Target, a DUF1795 domain-containing protein from Propionibacteriales: MAMLEVPDVFTMLVPDGWTATRSDGTYELTRPGDDGAAHVSVYERDGRPLSDEEIDGVVAQFVARTGVSEMPAITVLNEGRSQRRAVTHFTAEADGQVLGWVVFAVIWPDHLLLCSCTAGPSSPMLAESERMFASIFKPKRRLFRRG

Starting nanobody: EVQLQASGGGLVQAGGSLRLSCAASGRNVKYQTMAWFRQAPGKEREFVTAILWYGGSTSYTDSVKGRFTISRDNAKNTVYLEMNSLKPEDTAVYYCATTTFYIPGSTLKPSDMDYWGQGTQVTVSS

The site combines a helical stretch of the target (Glu53 to Arg65), strand residues including Tyr43, Leu112 and Leu114, and a loop carrying Arg45, Asp46 and Arg48. The nanobody meets it with all three CDRs. Numbering is sequential along each chain, not an antibody scheme. All structures and binding outcomes here are computer predictions, not measurements.

## Candidate 1: F101I

F101I gives a poorer predicted binder than the starting design. In CDR3, Phe101 lies against the target's Tyr43, Val58, Gln61 and Leu114. Isoleucine keeps Tyr43 and picks up Phe62 but leaves the rest, suggesting that it is too small for this largely hydrophobic patch.

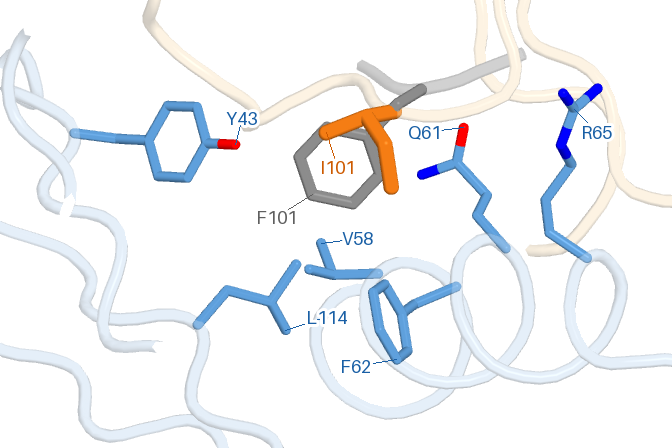
F101I, with the old side chain in gray, the new one in orange and target residues, including Tyr43, Val58 and Phe62, in blue. Throughout, dashed lines are the polar contacts of just the one model drawn; the discussion ignores those that don't recur across predictions.

## Candidate 2: I103V

I103V is predicted to be very helpful and is carried forward. The shorter CDR3 side chain keeps the target's Tyr43 and Leu112 and adds Arg45. Elsewhere, binder Tyr31, Leu52 and Thr100 gain contact with target Ala60, Val58 and Arg65, respectively. Trimming a methyl group may let the whole nanobody sit closer.

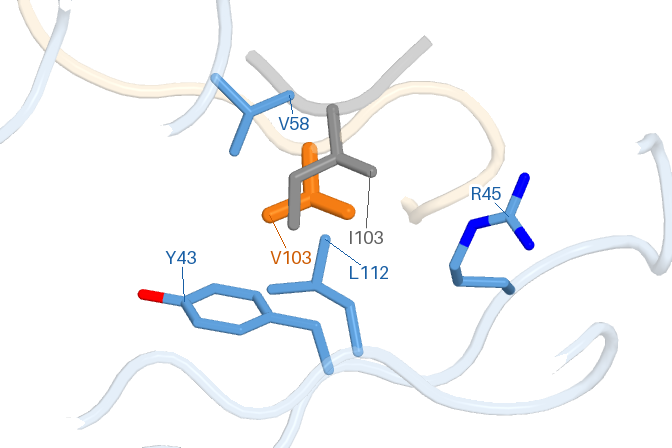
I103V beside target Tyr43, Arg45 and Leu112.

## Candidate 3: L52I

With L52I, the nanobody is a better predicted binder, and this becomes the best design so far. The CDR2 residue keeps the target's Gln61 but loses Val58. Binder Pro104 gains target Leu50, while binder Tyr54 leaves target Asp56 and Gly57. These exchanges do not readily explain the improvement.

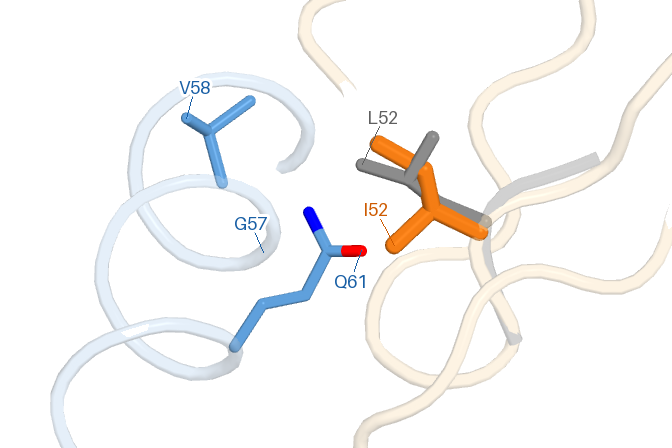
L52I near target Gly57, Val58 and Gln61.

## Candidate 4: G105R

G105R is predicted to be very harmful. Gly105 in CDR3 forms a backbone-to-backbone hydrogen bond with the target's Asp46, whereas the arginine variant has no reliable binding pose. A side chain may crowd the target loop or disfavor a backbone shape that glycine allows.

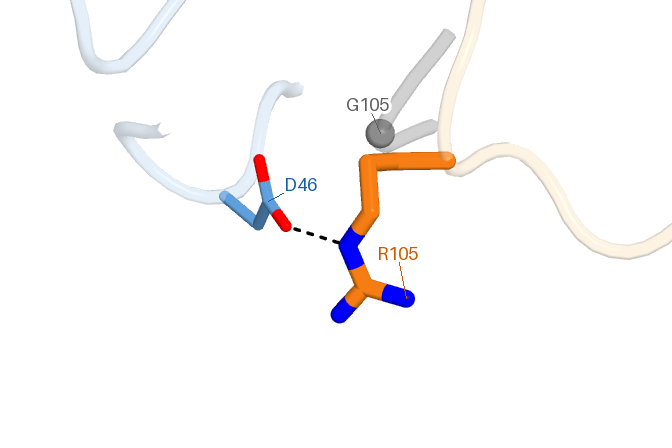
G105R with target Asp46.

## Candidate 5: P104F and G105R

Together, P104F and G105R make a much poorer predicted binder. In the best design so far, Pro104 rests against target Leu50 and Val58, and its backbone hydrogen-bonds to Arg45. The variant again cannot be placed with confidence. Since G105R does that alone, the phenylalanine's own effect is unclear.

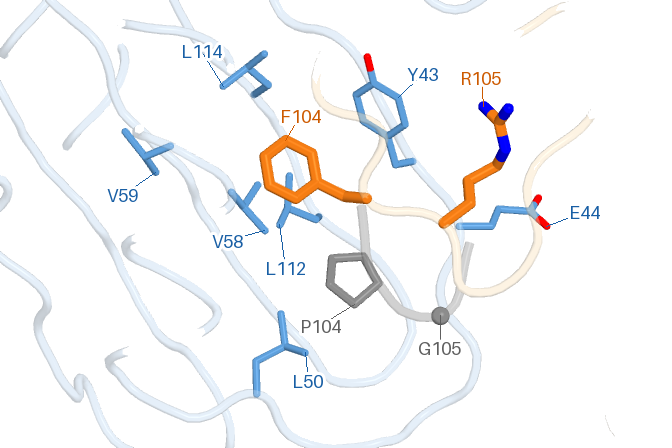
P104F and G105R laid onto the earlier design's pose, near target Tyr43, Leu50 and Val58.

## Candidate 6: S57G and Y102W

Pairing S57G with Y102W yields a better predicted binder, and both are kept. In CDR2, glycine gives up serine's hydrogen bond to target Glu54 and only grazes that residue. In CDR3, tryptophan preserves tyrosine's backbone hydrogen bond to target Gln61. Binder Ile52 gains target Val58, while binder Pro104 loses Leu50. Neither substitution can be credited separately.

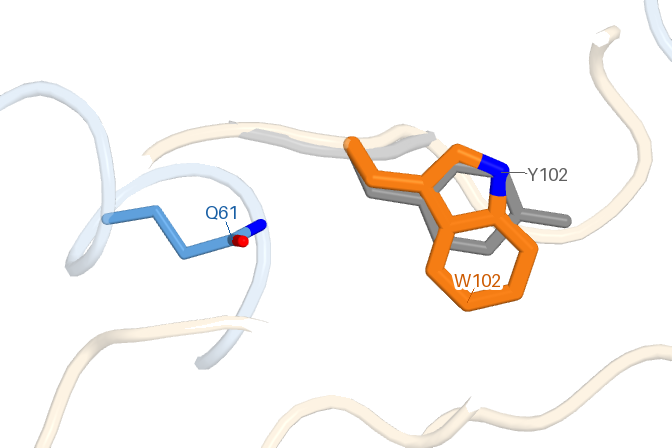
Y102W beside target Gln61.

## Candidate 7: W102F and G105E

The combination of W102F and G105E is predicted to be harmful. Both positions keep their backbone hydrogen bonds, but Glu105 now lies against target Asp46 and Arg48, bringing negative charge close to the aspartate. Backbone hydrogen bonds from binder Thr58 to target Arg48 and binder Pro104 to target Arg45 disappear, despite a new salt bridge between binder Lys65 and Asp46. Disruption by the glutamate is plausible, though W102F may contribute.

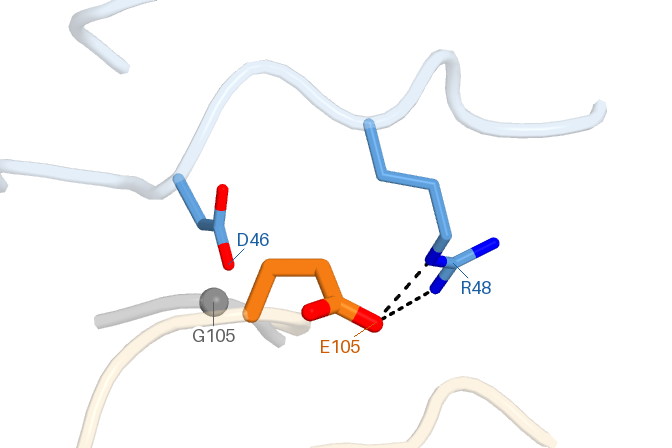
G105E with target Asp46 and Arg48.

## Candidate 8: Y31M and G57K

Y31M with G57K is a far poorer predicted binder. In CDR1, Tyr31 covers the target's Ala60, Ala64 and Met71, while methionine finds no stable contact. Binder Lys57 reaches target Glu54, but binder Ile52 loses Val58 and the Thr58 backbone bond to target Arg48 breaks. The missing ring, the added bulk in CDR2, or both could be responsible.

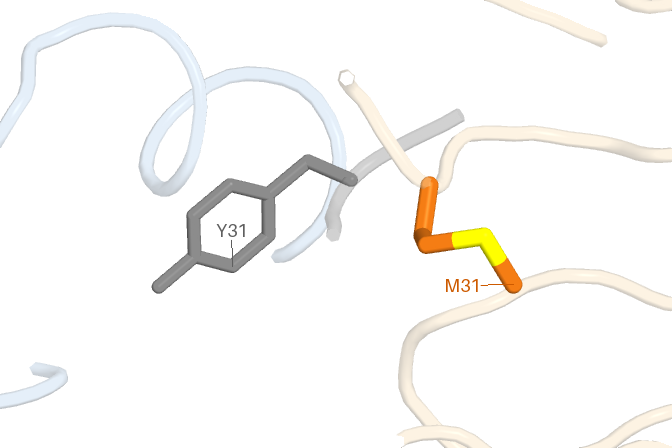
Y31M with the old binder laid onto the new pose and no target residue close enough to draw.

## Candidate 9: Y31F and G55P

Combining Y31F and G55P is predicted to be harmful. Phe31 retains tyrosine's contacts. In CDR2, proline presses against target Glu53, Asp56 and Gly57, where glycine only skims the helix. Binder Tyr54 loses target Ala60 and binder Pro104 loses Val58, so the rigid proline may shift the fit, although its effect is not isolated.

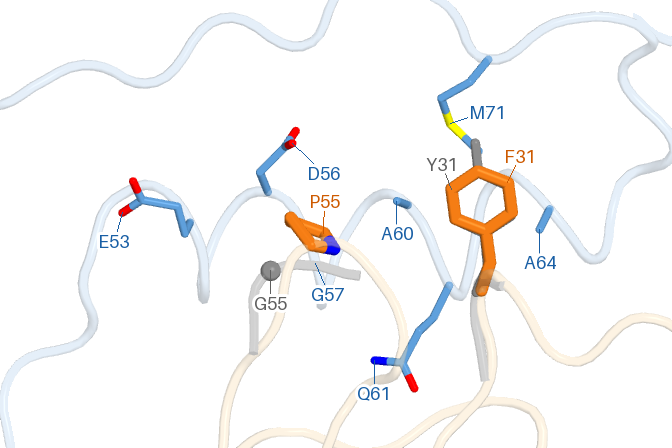
Y31F and G55P along target Glu53, Asp56, Gly57, Ala60, Ala64 and Met71.

## Candidate 10: T33L

T33L makes the nanobody a much poorer predicted binder. Thr33 in CDR1 hydrogen-bonds to the target's Gln61. Leucine has no hydroxyl and hardly meets that residue, and binder Ile52 also loses target Val58. A small polar side chain appears to suit this spot.

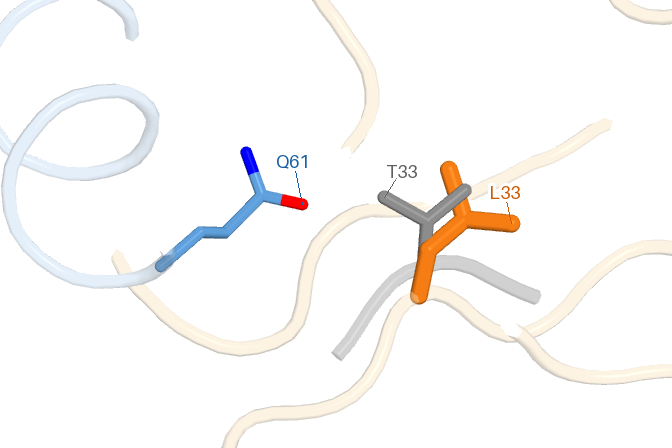
T33L beside target Gln61.

## Candidate 11: G105H and S106N

G105H and S106N together are predicted to be very harmful. Asn106 gains a hydrogen bond to the backbone of target Glu44, which serine only brushes. His105 lies against target Asp46 and Arg48 but lacks glycine's backbone bond, and binder Thr58 and Pro104 lose theirs too. This fits a need for glycine at 105, without clearing the asparagine.

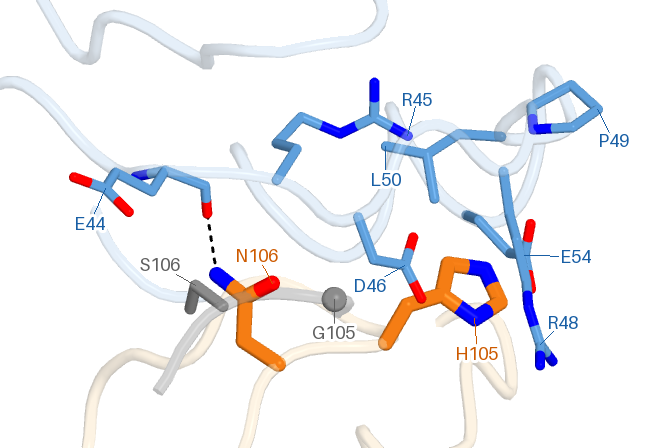
G105H and S106N near target Glu44, Arg45, Asp46 and Arg48.

## Candidate 12: V103E

A far poorer predicted binder results from V103E. Glutamate keeps valine's target neighbors, Tyr43, Arg45 and Leu112, and forms a salt bridge with Arg45. However, the pose moves and binder Pro104 loses its backbone bond to that arginine. The charge pair probably cannot offset placing a longer, charged group in a snug, partly hydrophobic space.

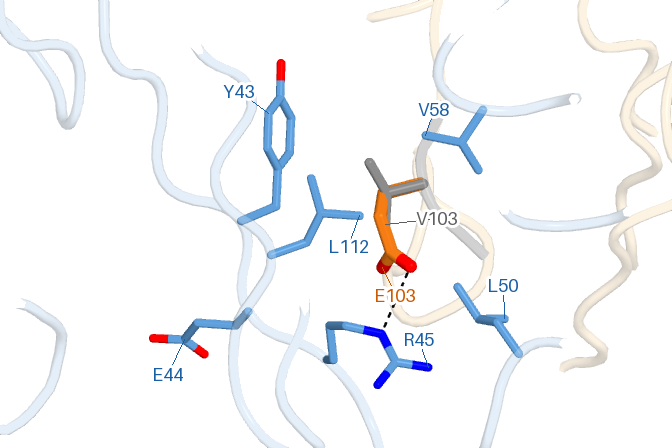
V103E among target Tyr43, Arg45 and Leu112.

## Candidate 13: I52V

I52V is predicted to be harmless but no improvement, so Ile52 stays. Valine keeps the target's Gln61 and trades target Val58 for Gly57. Isoleucine and valine both branch at the beta carbon, unlike the original leucine, so shape may matter more here than reaching Val58.

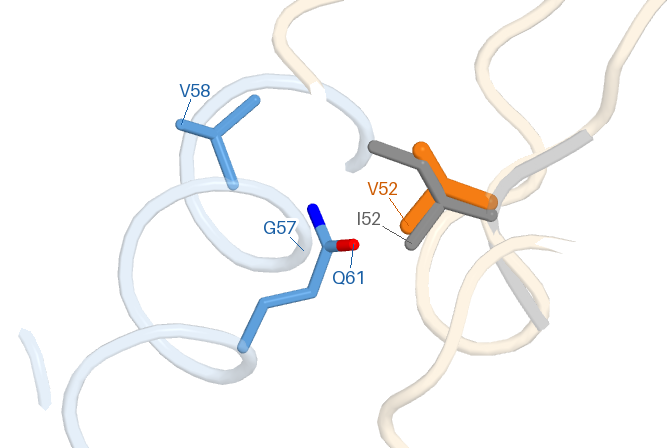
I52V near target Gly57, Val58 and Gln61.

## Candidate 14: F101V and S106K

With F101V and S106K, the design is a much poorer predicted binder. Valine abandons the ring's contacts with target Tyr43, Val58, Phe62 and Leu114, only brushing Gln61 and Arg65. Lys106, like serine, scarcely reaches target Glu44. Binder Pro104 and Gly105 lose their backbone bonds. Underfilling at 101 would echo F101I, though the lysine may add to the cost.

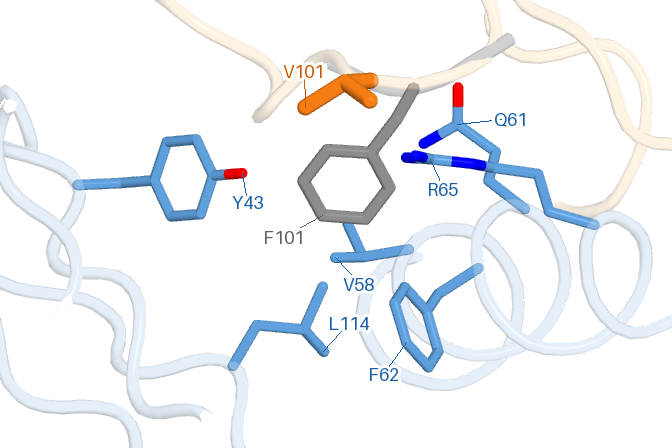
F101V facing target Tyr43, Val58, Gln61, Phe62 and Leu114.

## Candidate 15: I52L and P104F

The pair I52L and P104F is predicted to be very harmful. Leu52 keeps target Gln61 but exchanges Val58 for the target's Gly57. Phe104 lies against target Leu50 and Glu54, losing proline's Val58 contact and backbone bond to Arg45. Binder Val103 also leaves Arg45, and binder Gly105 loses its bond to Asp46. Proline may hold CDR3 in shape, but undoing L52I probably costs something too.

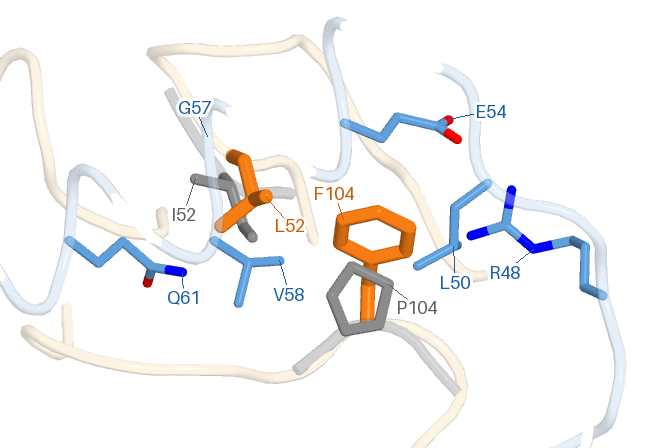
P104F and I52L near target Leu50, Glu54, Val58 and Gln61.

## Candidate 16: G57R

G57R produces a far poorer predicted binder. Where glycine makes little contact, arginine forms a salt bridge with target Glu54 and a hydrogen bond to the Pro49 backbone, but also approaches the like-charged Arg48. Binder Thr33 loses its bond to target Gln61, and binder Ile52 leaves Val58 and Gln61. The long side chain seems to win peripheral contacts at the expense of central ones.

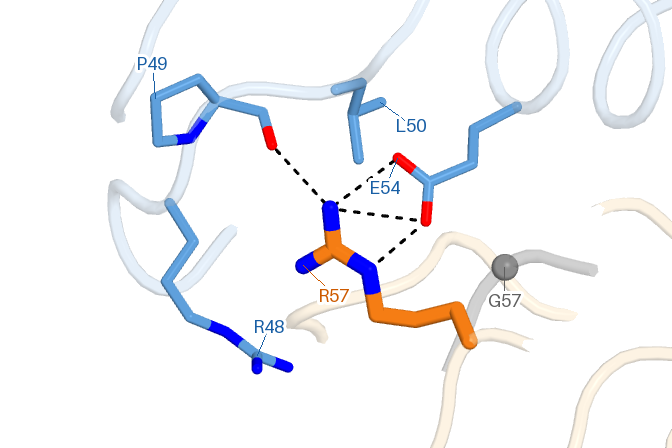
G57R among target Arg48, Pro49 and Glu54.

## The resulting design

The best design overall is candidate 6, carrying L52I, S57G, Y102W and I103V. It is a far better predicted binder than the start, with a confidently modelled interface.

Final sequence: EVQLQASGGGLVQAGGSLRLSCAASGRNVKYQTMAWFRQAPGKEREFVTAIIWYGGGTSYTDSVKGRFTISRDNAKNTVYLEMNSLKPEDTAVYYCATTTFWVPGSTLKPSDMDYWGQGTQVTVSS

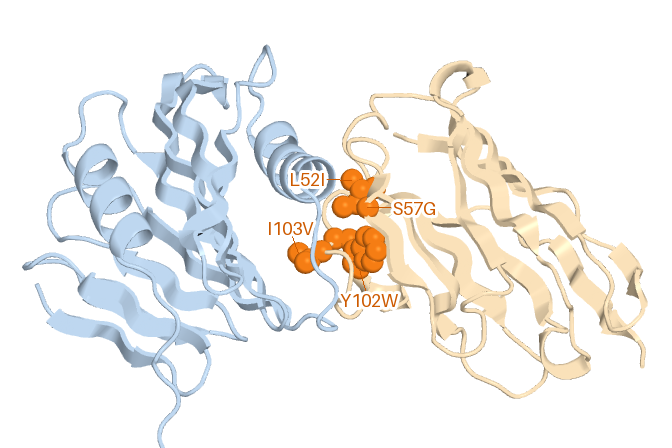
The final complex, with the target in pale blue, the binder in pale orange and side chains that differ from the start as orange spheres.

## What the target wants

The predictions favor a closely fitted CDR3: a large aromatic Phe101 against target Tyr43, Val58, Phe62 and Leu114, and a small hydrophobic Val103 beside Tyr43, Arg45 and Leu112. Binder Trp102, Pro104 and Gly105 supply backbone hydrogen bonds to target Gln61, Arg45 and Asp46, respectively. Every candidate replacing that proline or glycine is a poorer predicted binder.

Along the target helix, the predictions favor an aromatic ring at binder position 31, threonine at 33 to bond with Gln61, a beta-branched hydrophobic residue at 52, and little bulk at 55 and 57, although the evidence at 31 and 55 comes only from paired substitutions. They argue against shrinking Phe101 and against adding long, charged side chains at 57, 103 or 105, where even a new salt bridge comes with lost hydrogen bonds and weaker predicted binding.